Side-chain replacements in a minibinder designed against CheW

The starting design is a 64-residue minibinder that lays two helices against the strands and adjoining loops of the bacterial chemotaxis protein CheW. All structures and binding outcomes described here are computed, and none has been measured experimentally.

The target sequence is: MSTEEKKGLKQQQLVSFRLGVEEYGVSIMKVQEIIRMQEITKVPQMPDFIEGIINLRGNVIPIIDLRKRFGLSCAEKTIDSRIVVVSVRERIVGIIVDGVSEVLRLSEEQIEPPPPAVSTAGREYIKGVGKLEKRLLILLDIDKILSSEEHNVIESAI

The starting binder sequence is: NPLTPEEDAEAERMHRIISGILAKVEDEALKRRLYKRHVRNVLSPRQARIAMKRHGYDNEEDDQ

A model of the two together, with the target as the first chain:
């Protein structure tokens, strides 16, 4: 069986990254680029998880802190911190992560529904759990990290 | 000067990630420009130069 035929099987390519001690993955098709942390311009009266905006090659990009969005502990940023630029419902946003790890390929057989403890009410953005040889990662549906209401708030502030 | 082992590991990790993101780009000239932009955005100047040279992106500049 050729490599090209295996790629025809339903595999997902993911970019993995860390938020605190947990590893997350997002579809590589949603990732535009990865950049270094840079100064973020605060925007008044935005939700706490919106860190602000940056200017990326002439485009104003909102920056989201997923640790704040998910209610996780917010350790200080380190030299490993990065901004992952993603497409969320055709809008480009930046996500602060504690480190970017690798590109992974998972088959449907390696993906399980989220455990009950992880899928507690209101966590629609968790698509499932990827099983790797000796670790697990939380798979994000990046299009669901912001509600329609939250999208409207960001749009009105631009 | 050569990169420290830590700097080298970071550069190679970023190369693999950037190459993965750009695998969907079919236009080779565009892919080369995007690769150079990415490594310059995420790595130090020394790391970026070495990554571009090591992986065959150090040739003539296609400036626009």
């Amino acid at each position: 069986m050729s490599t090209e035929e295996k790629k025809g099987l339903k595999q997902q390519q993911l970019v993995s990254f860390r938020l605190g001690v947990e590893e997350y993955g997002v579809s590589i098709m949603k990732v535009q680029e990865i950049i270094r942390m840079q100064e973020i311009t605060k925007v008044p009266q935005m939700p706490d998880f919106i860190e602000g905006i940056i200017n990326l090659r002439g485009n104003v990009i909102p920056i989201i802190d997923l640790r704040k969005r998910f209610g996780l502990s917010c350790a200080e940023k380190t030299i490993d911190s990065r901004i992952v630029v993603v497409s969320v419902r055709e809008r480009i946003v930046g996500i602060i992560v504690d480190g970017v790890s690798e590109v992974l390929r998972l088959s449907e057989e390696q993906i399980e529904p989220p455990p009950p403890a992880v899928s507690t009410a209101g966590r629609e953005y968790i698509k499932g759990v990827g099983k790797l040889e000796k670790r697990l990662l939380i798979l994000l549906d990046i299009d669901k990290i912001l509600s329609s209401e939250e999208h409207n708030v960001i749009e009105s502030a631009i | 000067n050569p990169l420290t082992p830590e700097e080298d590991a970071e550069a190679e990790r970023m190369h693999r990630i950037i190459s993965g993101i750009l695998a969907k780009v079919e236009d080779e000239a565009l892919k080369r420009r995007l690769y150079k932009r990415h490594v310059r955005n995420v790595l130090s100047p020394r790391q970026a130069r070495i990554a571009m040279k090591r992986h065959g992106y150090d040739n003539e500049e296609d400036d626009q």

The binder's first helix supplies a nonpolar face, with Ile17 resting on target Glu102 and Val103, and Ile21 on target Ile28, Val31, Gln32 and Ile34. Earlier in this helix, Glu10 forms a salt bridge with target Arg82, while Lys24 in the following loop lies against target Met29 and hydrogen-bonds to the backbone of Ile28. The second helix is more polar in its contacts. Binder Arg37 pairs with target Glu33 and lies against the like-charged Arg57, and binder His38 touches Glu33 and hydrogen-bonds to the backbone of target Gln32. Each mutant is built on, and compared with, the best design so far, termed the incumbent.

His38Asn+Val42Asp+Ser44Gln is predicted to be unfavorable for binding CheW. In the incumbent, binder His38 engages target Gln32 and Glu33, Val42 in the same helix grazes target Ile34, Ile35, Arg36 and Arg82, and the loop residue Ser44 just reaches Arg36. The mutant cannot be placed reliably on the target. Loss of the histidine ring or a new charge beside two isoleucines could be responsible, but the effects cannot be separated. The starting design remains the incumbent.

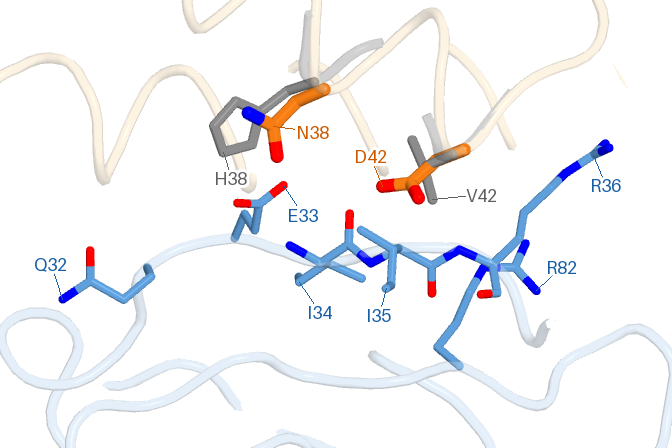
His38Asn and Val42Asp, with the mutant laid onto the earlier design's pose, showing old side chains in gray, new ones in orange, and target Gln32, Glu33, Ile34, Ile35, Arg36 and Arg82 in blue. Dashes in these pictures mark polar contacts in a single prediction; only those that persist from model to model count as bonds in the text.

Glu10Asp in the binder is expected to raise affinity for CheW. The replacement keeps the negative charge but shortens the side chain by a methylene group, and the salt bridge with target Arg82 gives way to a marginal contact. The contacts therefore do not explain the gain. Asp10 is carried forward in the new incumbent.

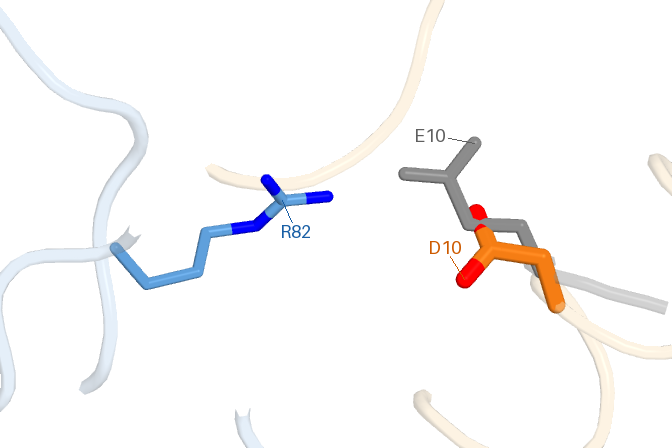
Binder Glu10Asp beside target Arg82.

The Arg13Pro mutant is predicted to bind far less tightly than the incumbent. Binder Arg13, in the first helix, lies against target Ser101 and hydrogen-bonds to the backbone of Val100, whereas the mutant has no well-defined binding mode. Proline cannot donate that bond and, lacking an amide hydrogen, may also disturb the helix. Arg13 is retained.

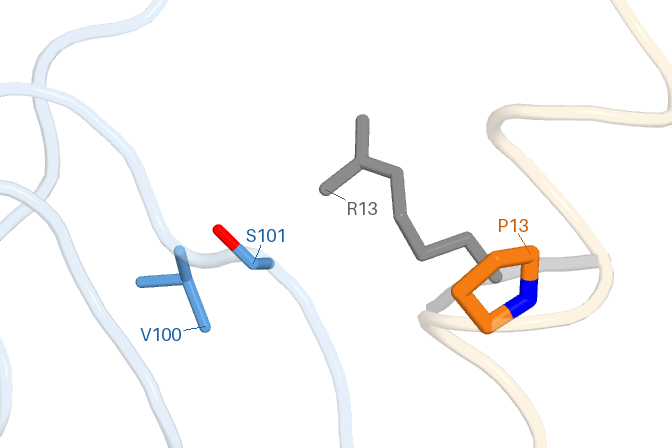
Binder Arg13Pro with target Val100 and Ser101.

Introduced into the incumbent, Arg16Glu loosens modelled binding. This first-helix position lies at the edge of the interface, where either side chain only brushes target Val103, so direct contacts offer no explanation. The charge reversal may act through longer-range electrostatics. The incumbent stands.

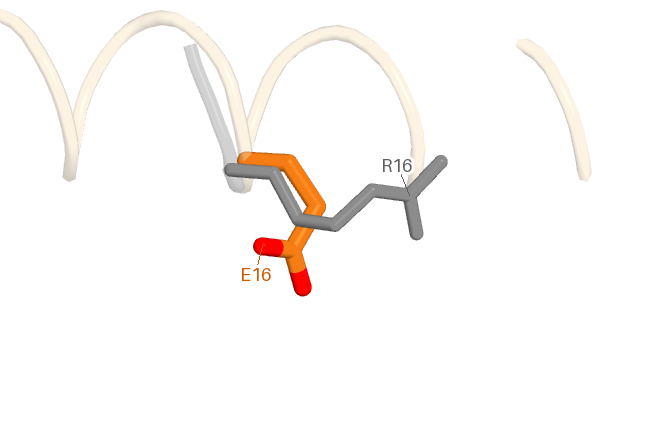
Binder Arg16Glu, with no target residue near enough to be drawn.

For His38Asn alone, the prediction is strongly unfavorable. The binder's histidine rests on target Glu33 in the incumbent, and with asparagine no dependable arrangement of the complex emerges. Asparagine can still form hydrogen bonds, which suggests that the size or shape of the ring matters. The replacement may thus have contributed to the loss seen with His38Asn+Val42Asp+Ser44Gln, although that mutant had a different parent. His38 is kept.

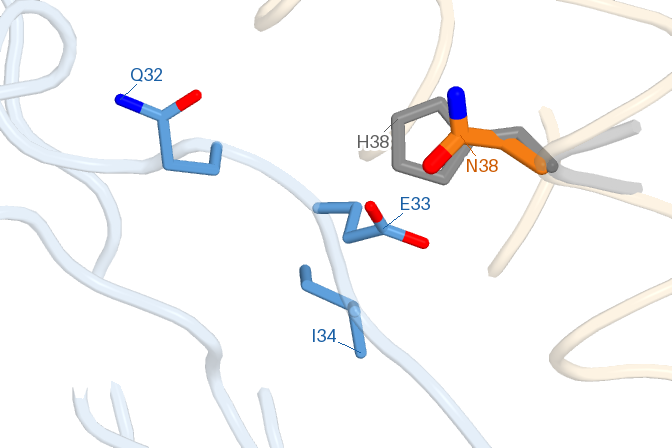
Binder His38Asn with target Gln32, Glu33 and Ile34.

Arg13Tyr is expected to lower affinity for CheW sharply. It removes the arginine that reaches target Val100 and Ser101, and the binder's placement becomes uncertain. Because tyrosine fits a helix much more readily than proline does, helix disruption is an unlikely common cause for the two results. The site more plausibly favors a long, flexible hydrogen-bond donor, and the arginine stays.

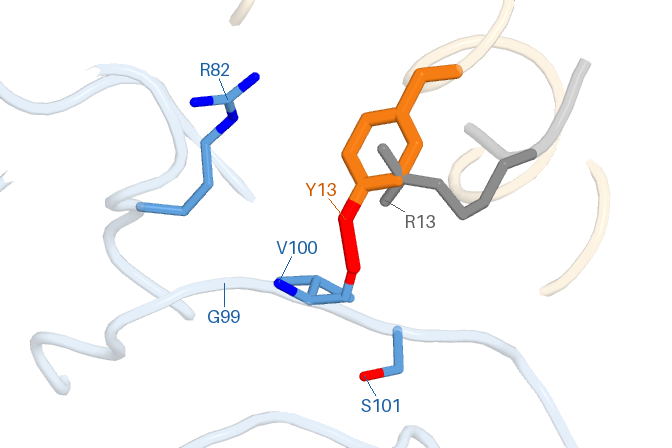
Binder Arg13Tyr with target Arg82, Gly99, Val100 and Ser101.

The Arg13Thr+Met14Gln+Asn41Gln mutant should, by prediction, bind much more weakly than the incumbent. Besides Arg13, it alters binder Met14, which lightly touches target Arg82 and Val100, and the second-helix residue Asn41, which sits against target Ile35 and bonds through its backbone to Arg36. No reliable complex is obtained, and the mutant is set aside. The result agrees with the other replacements of Arg13, but cannot be assigned to that position alone.

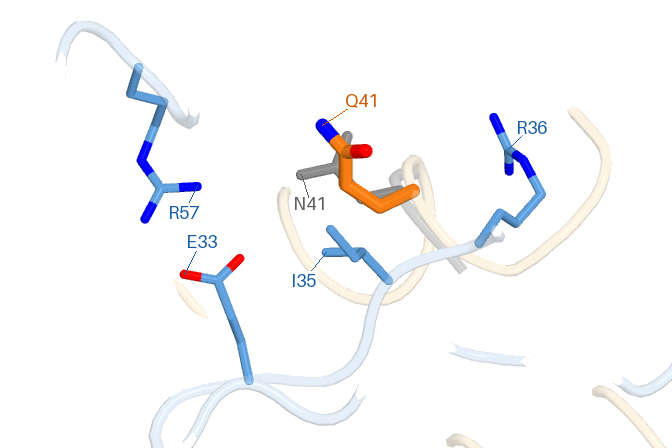
Binder Asn41Gln, with the mutant laid onto the earlier design's pose, near target Glu33, Ile35, Arg36 and Arg57.

Placed in the incumbent, Arg40Met weakens computed binding. The backbone of binder Arg40, in the second helix, hydrogen-bonds to target Arg36, whereas methionine makes no persistent contact. The main-chain bond between binder Asn41 and Arg36 also disappears. Since methionine has the same backbone groups, the arginine side chain probably helps indirectly by positioning this end of the helix. Arg40 is retained.

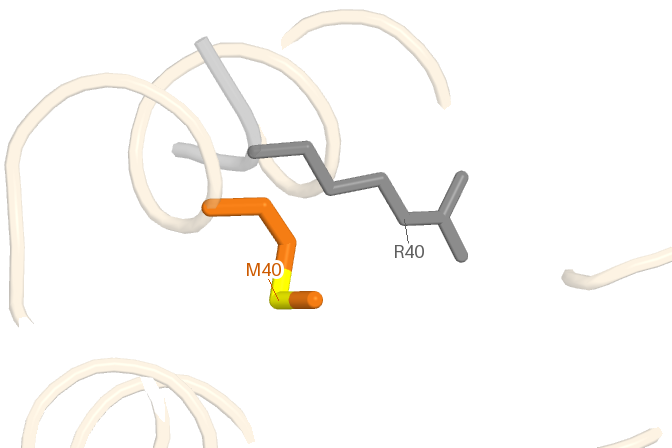
Binder Arg40Met, with no target residue within drawing distance.

Arg37Trp+Asn41Asp+Val42Gln is computed to be unfavorable for binding. On the binder's second helix, Trp37 lies on target Ile35, giving up the arginine's contacts with Glu33 and Arg57. Binder Asp41 keeps a backbone bond to target Arg36 but leaves Ile35, while Gln42 preserves valine's contact with target Ile34 and adds hydrogen bonds to its backbone and to Arg82. Elsewhere, binder Arg13 gains a bond to the backbone of target Ser101 and binder Ile21 reaches target Val15, but the backbones of binder Arg40 and Leu43 release Arg36. The losses around Glu33 and Arg36 may outweigh the additions, and none of these replacements is kept.

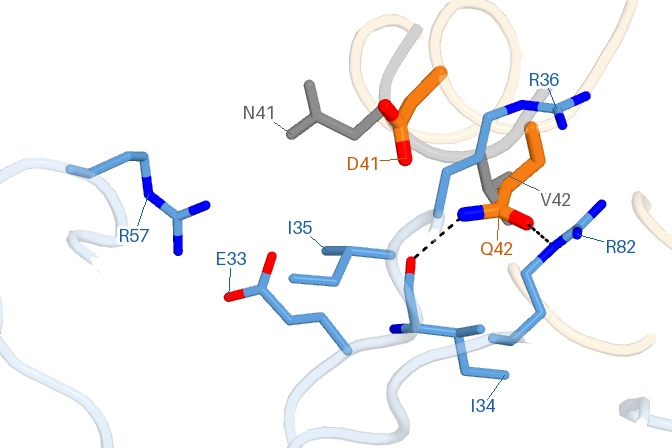
Binder Val42Gln and Asn41Asp with target Glu33, Ile34, Ile35, Arg36, Arg57 and Arg82.

Arg37His in the binder is expected to reduce affinity greatly. Histidine is shorter than arginine and mostly neutral, so it is poorly suited to pairing with target Glu33 while lying along Arg57. The mutant's position on CheW is unresolved, and the incumbent is unchanged.

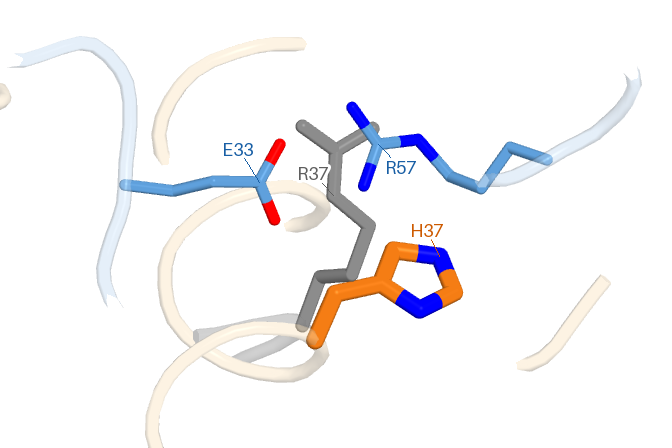
Binder Arg37His with target Glu33 and Arg57.

The Arg37Ala mutant is predicted to bind far less tightly than the incumbent. A methyl group offers neither charge for target Glu33 nor much surface for Arg57, and again no binding mode is well supported. The tryptophan-containing mutant did retain a defined placement, so bulk may partly substitute for arginine, although its accompanying replacements leave this uncertain. Arg37 stays.

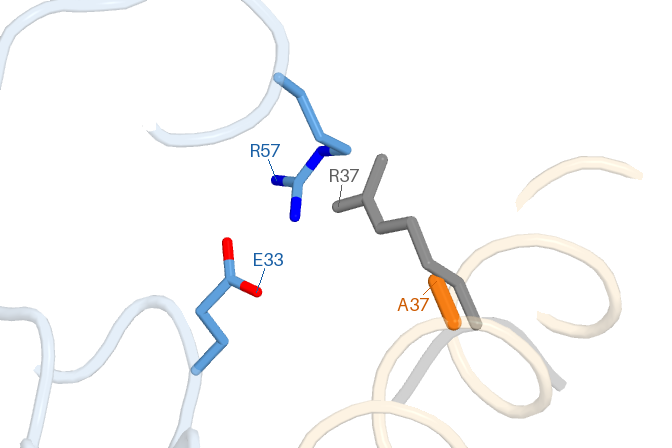
Binder Arg37Ala with target Glu33 and Arg57.

Engineered into the incumbent, Gly20Ala tightens predicted binding by a large margin. Glycine at this first-helix position scarcely reaches target Ile28, whereas alanine settles against target Val103. The added methyl group probably fills a small nonpolar space, and alanine's greater helix propensity may also help. The salt bridge between binder Arg37 and target Glu33 is lost despite the improvement, suggesting that this pairing is not the whole of the arginine's value. The mutant becomes the incumbent, carrying Asp10 and Ala20.

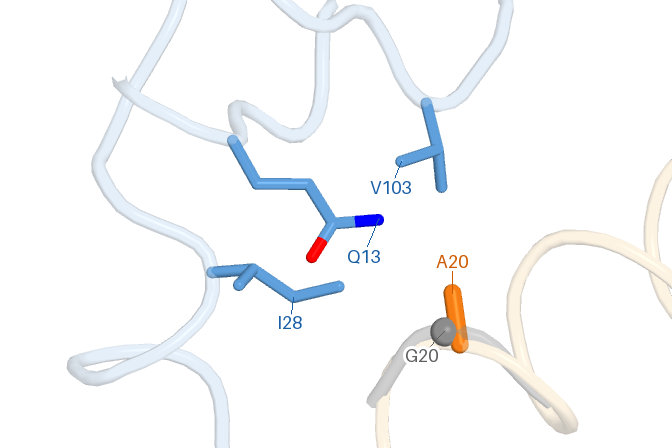
Binder Gly20Ala with target Gln13, Ile28 and Val103.

For Ile17Leu+Lys36Arg+Val42Ala, the predicted effect on binding is favorable. Binder Leu17 keeps isoleucine's contacts with target Val100 and Glu102 but exchanges Val103 for Ile34. Binder Ala42 gives up valine's packing against target Ile34 and Ile35, and its backbone bonds to Arg82. Neither lysine nor arginine at binder position 36 contacts the target consistently. Binder Asn41 gains a hydrogen bond to target Glu33 and contact with Ile35, while hydrogen bonds are lost from binder His38 to target Gln32 and from binder Arg40 and Asn41 to target Arg36, although Asn41 keeps its main-chain pairing. The altered shapes may seat both helices better, but no single replacement can be credited. All three are carried forward.

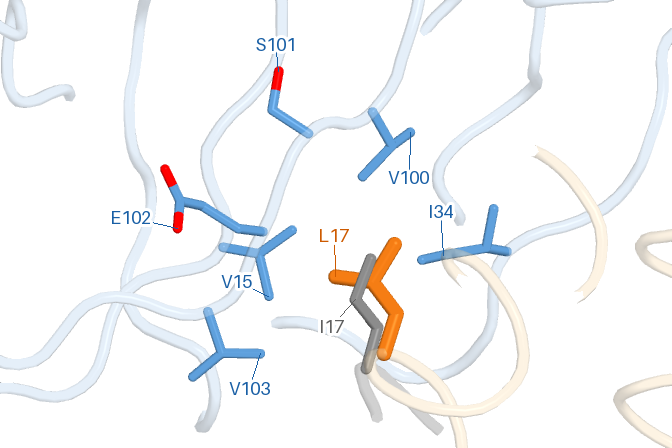
Binder Ile17Leu with target Val15, Ile34, Val100, Ser101, Glu102 and Val103.

Asp10Trp is expected to lower affinity for CheW severely. In the current incumbent, binder Asp10 forms a salt bridge with target Arg82, despite lying near the like-charged Asp80. Tryptophan instead lies against Arg82 and Val100, and binder Arg13 gains bonds to the backbones of target Val100 and Ser101. These additions apparently do not compensate for exchanging a small acid for a bulky ring on a charged part of the surface. Asp10 is retained.

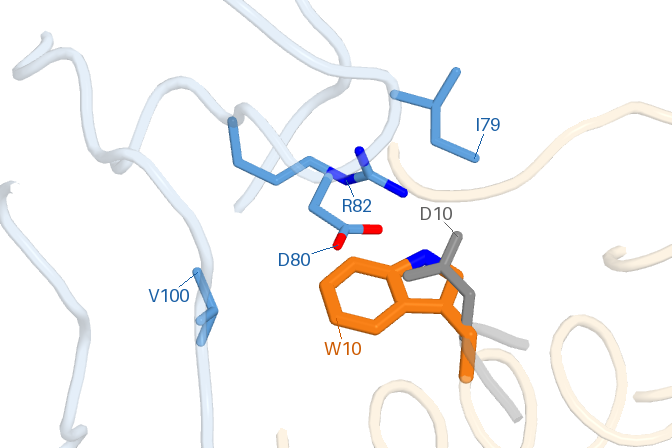
Binder Asp10Trp with target Ile79, Asp80, Arg82 and Val100.

The Met14Leu+Arg37Lys+Ala42Val mutant is modelled as binding much less tightly than the incumbent. Before replacement, binder Met14 rests on target Arg82, the backbone of Ala42 bonds to that same residue, and binder Arg37 lies against target Arg57. Although each change is conservative, the mutant cannot be positioned with confidence. Lysine lacks the flat guanidinium group that lets arginines stack, an explanation consistent with every replacement at position 37, but the branched side chains introduced near Arg82 could also be responsible. The incumbent stands.

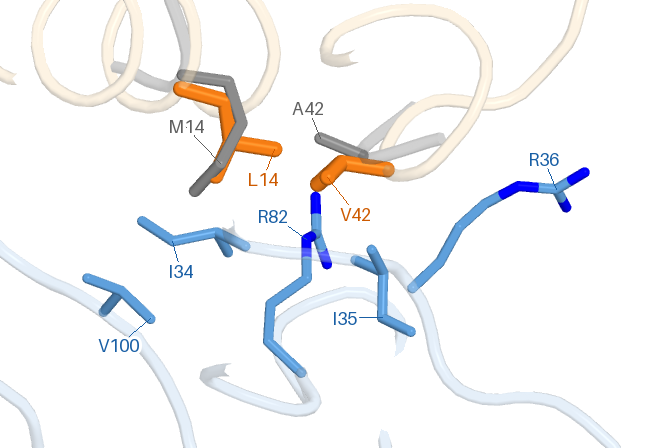
Binder Ala42Val and Met14Leu, with the mutant laid onto the earlier design's pose, near target Ile34, Ile35, Arg36, Arg82 and Val100.

Built into the incumbent, Arg13Val+Met14Trp+Asn41Gln greatly loosens predicted binding. The replaced residues contact target Ser101, Arg82 and the stretch from Glu33 to Arg36, respectively, and the mutant has no convincing placement. Valine lacks arginine's reach, tryptophan may crowd Arg82, and glutamine may be too long to reproduce asparagine's bond to Glu33. These possibilities cannot be distinguished, and the mutant is not kept.

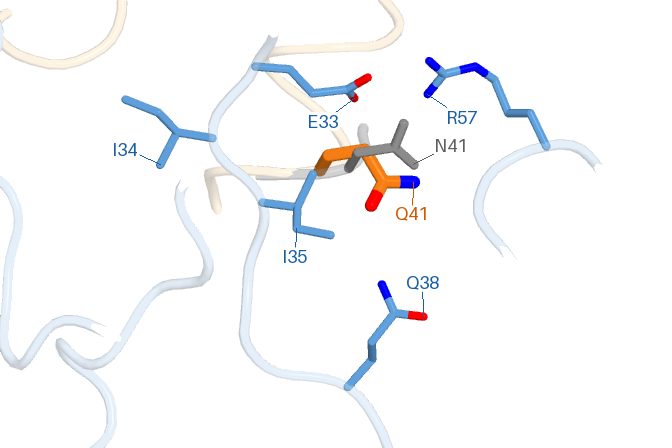
Binder Asn41Gln with target Glu33, Ile34, Ile35, Gln38 and Arg57.

The best design in the series is Glu10Asp+Ile17Leu+Gly20Ala+Lys36Arg+Val42Ala. It is predicted to bind far better than the starting design, and its interface is modelled with confidence.

Its sequence is: NPLTPEEDADAERMHRLISAILAKVEDEALKRRLYRRHVRNALSPRQARIAMKRHGYDNEEDDQ

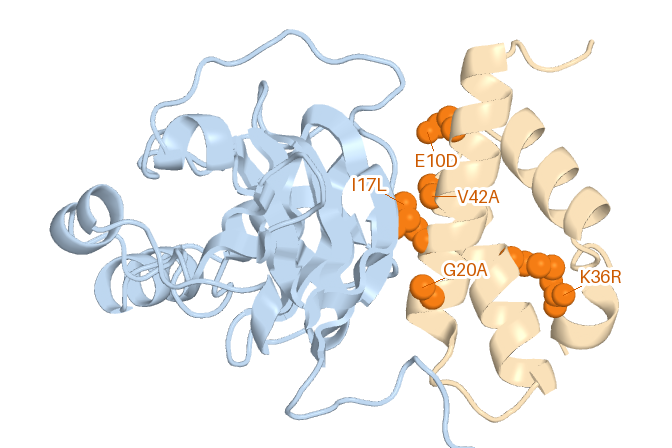
The final complex, with CheW in pale blue, the binder in pale orange, and side chains that differ from the start as orange spheres.

Against this face of CheW, the predictions favor a first helix with aliphatic side chains: Leu17 against target Ile34, Val100 and Glu102, Ala20 against Val103, and Ile21 against Ile28, Val31 and Ile34. Alanine at position 20 has the clearest support, since Leu17 entered with other replacements and Ile21 was never varied. Earlier in the helix, they favor a short acid at binder position 10 near target Arg82 and arginine at position 13 beside target Ser101. Binder Met14 also covers Arg82, although its contribution was not isolated.

On the second helix, the predictions favor binder Arg37 against target Arg57, His38 against Glu33, and arginine over methionine at position 40. Binder Asn41 adds a short polar side chain at target Glu33 and Ile35, and the backbone of binder residues 41 to 43 bonds to target Arg36 and Arg82. The predictions argue against glycine at binder position 20, glutamate at 16, a bulky aromatic at 10, and the replacements tried for Arg13, Arg37 and His38. They also caution against choosing a side chain merely because it adds contacts, particularly where it displaces a charged residue already suited to its site.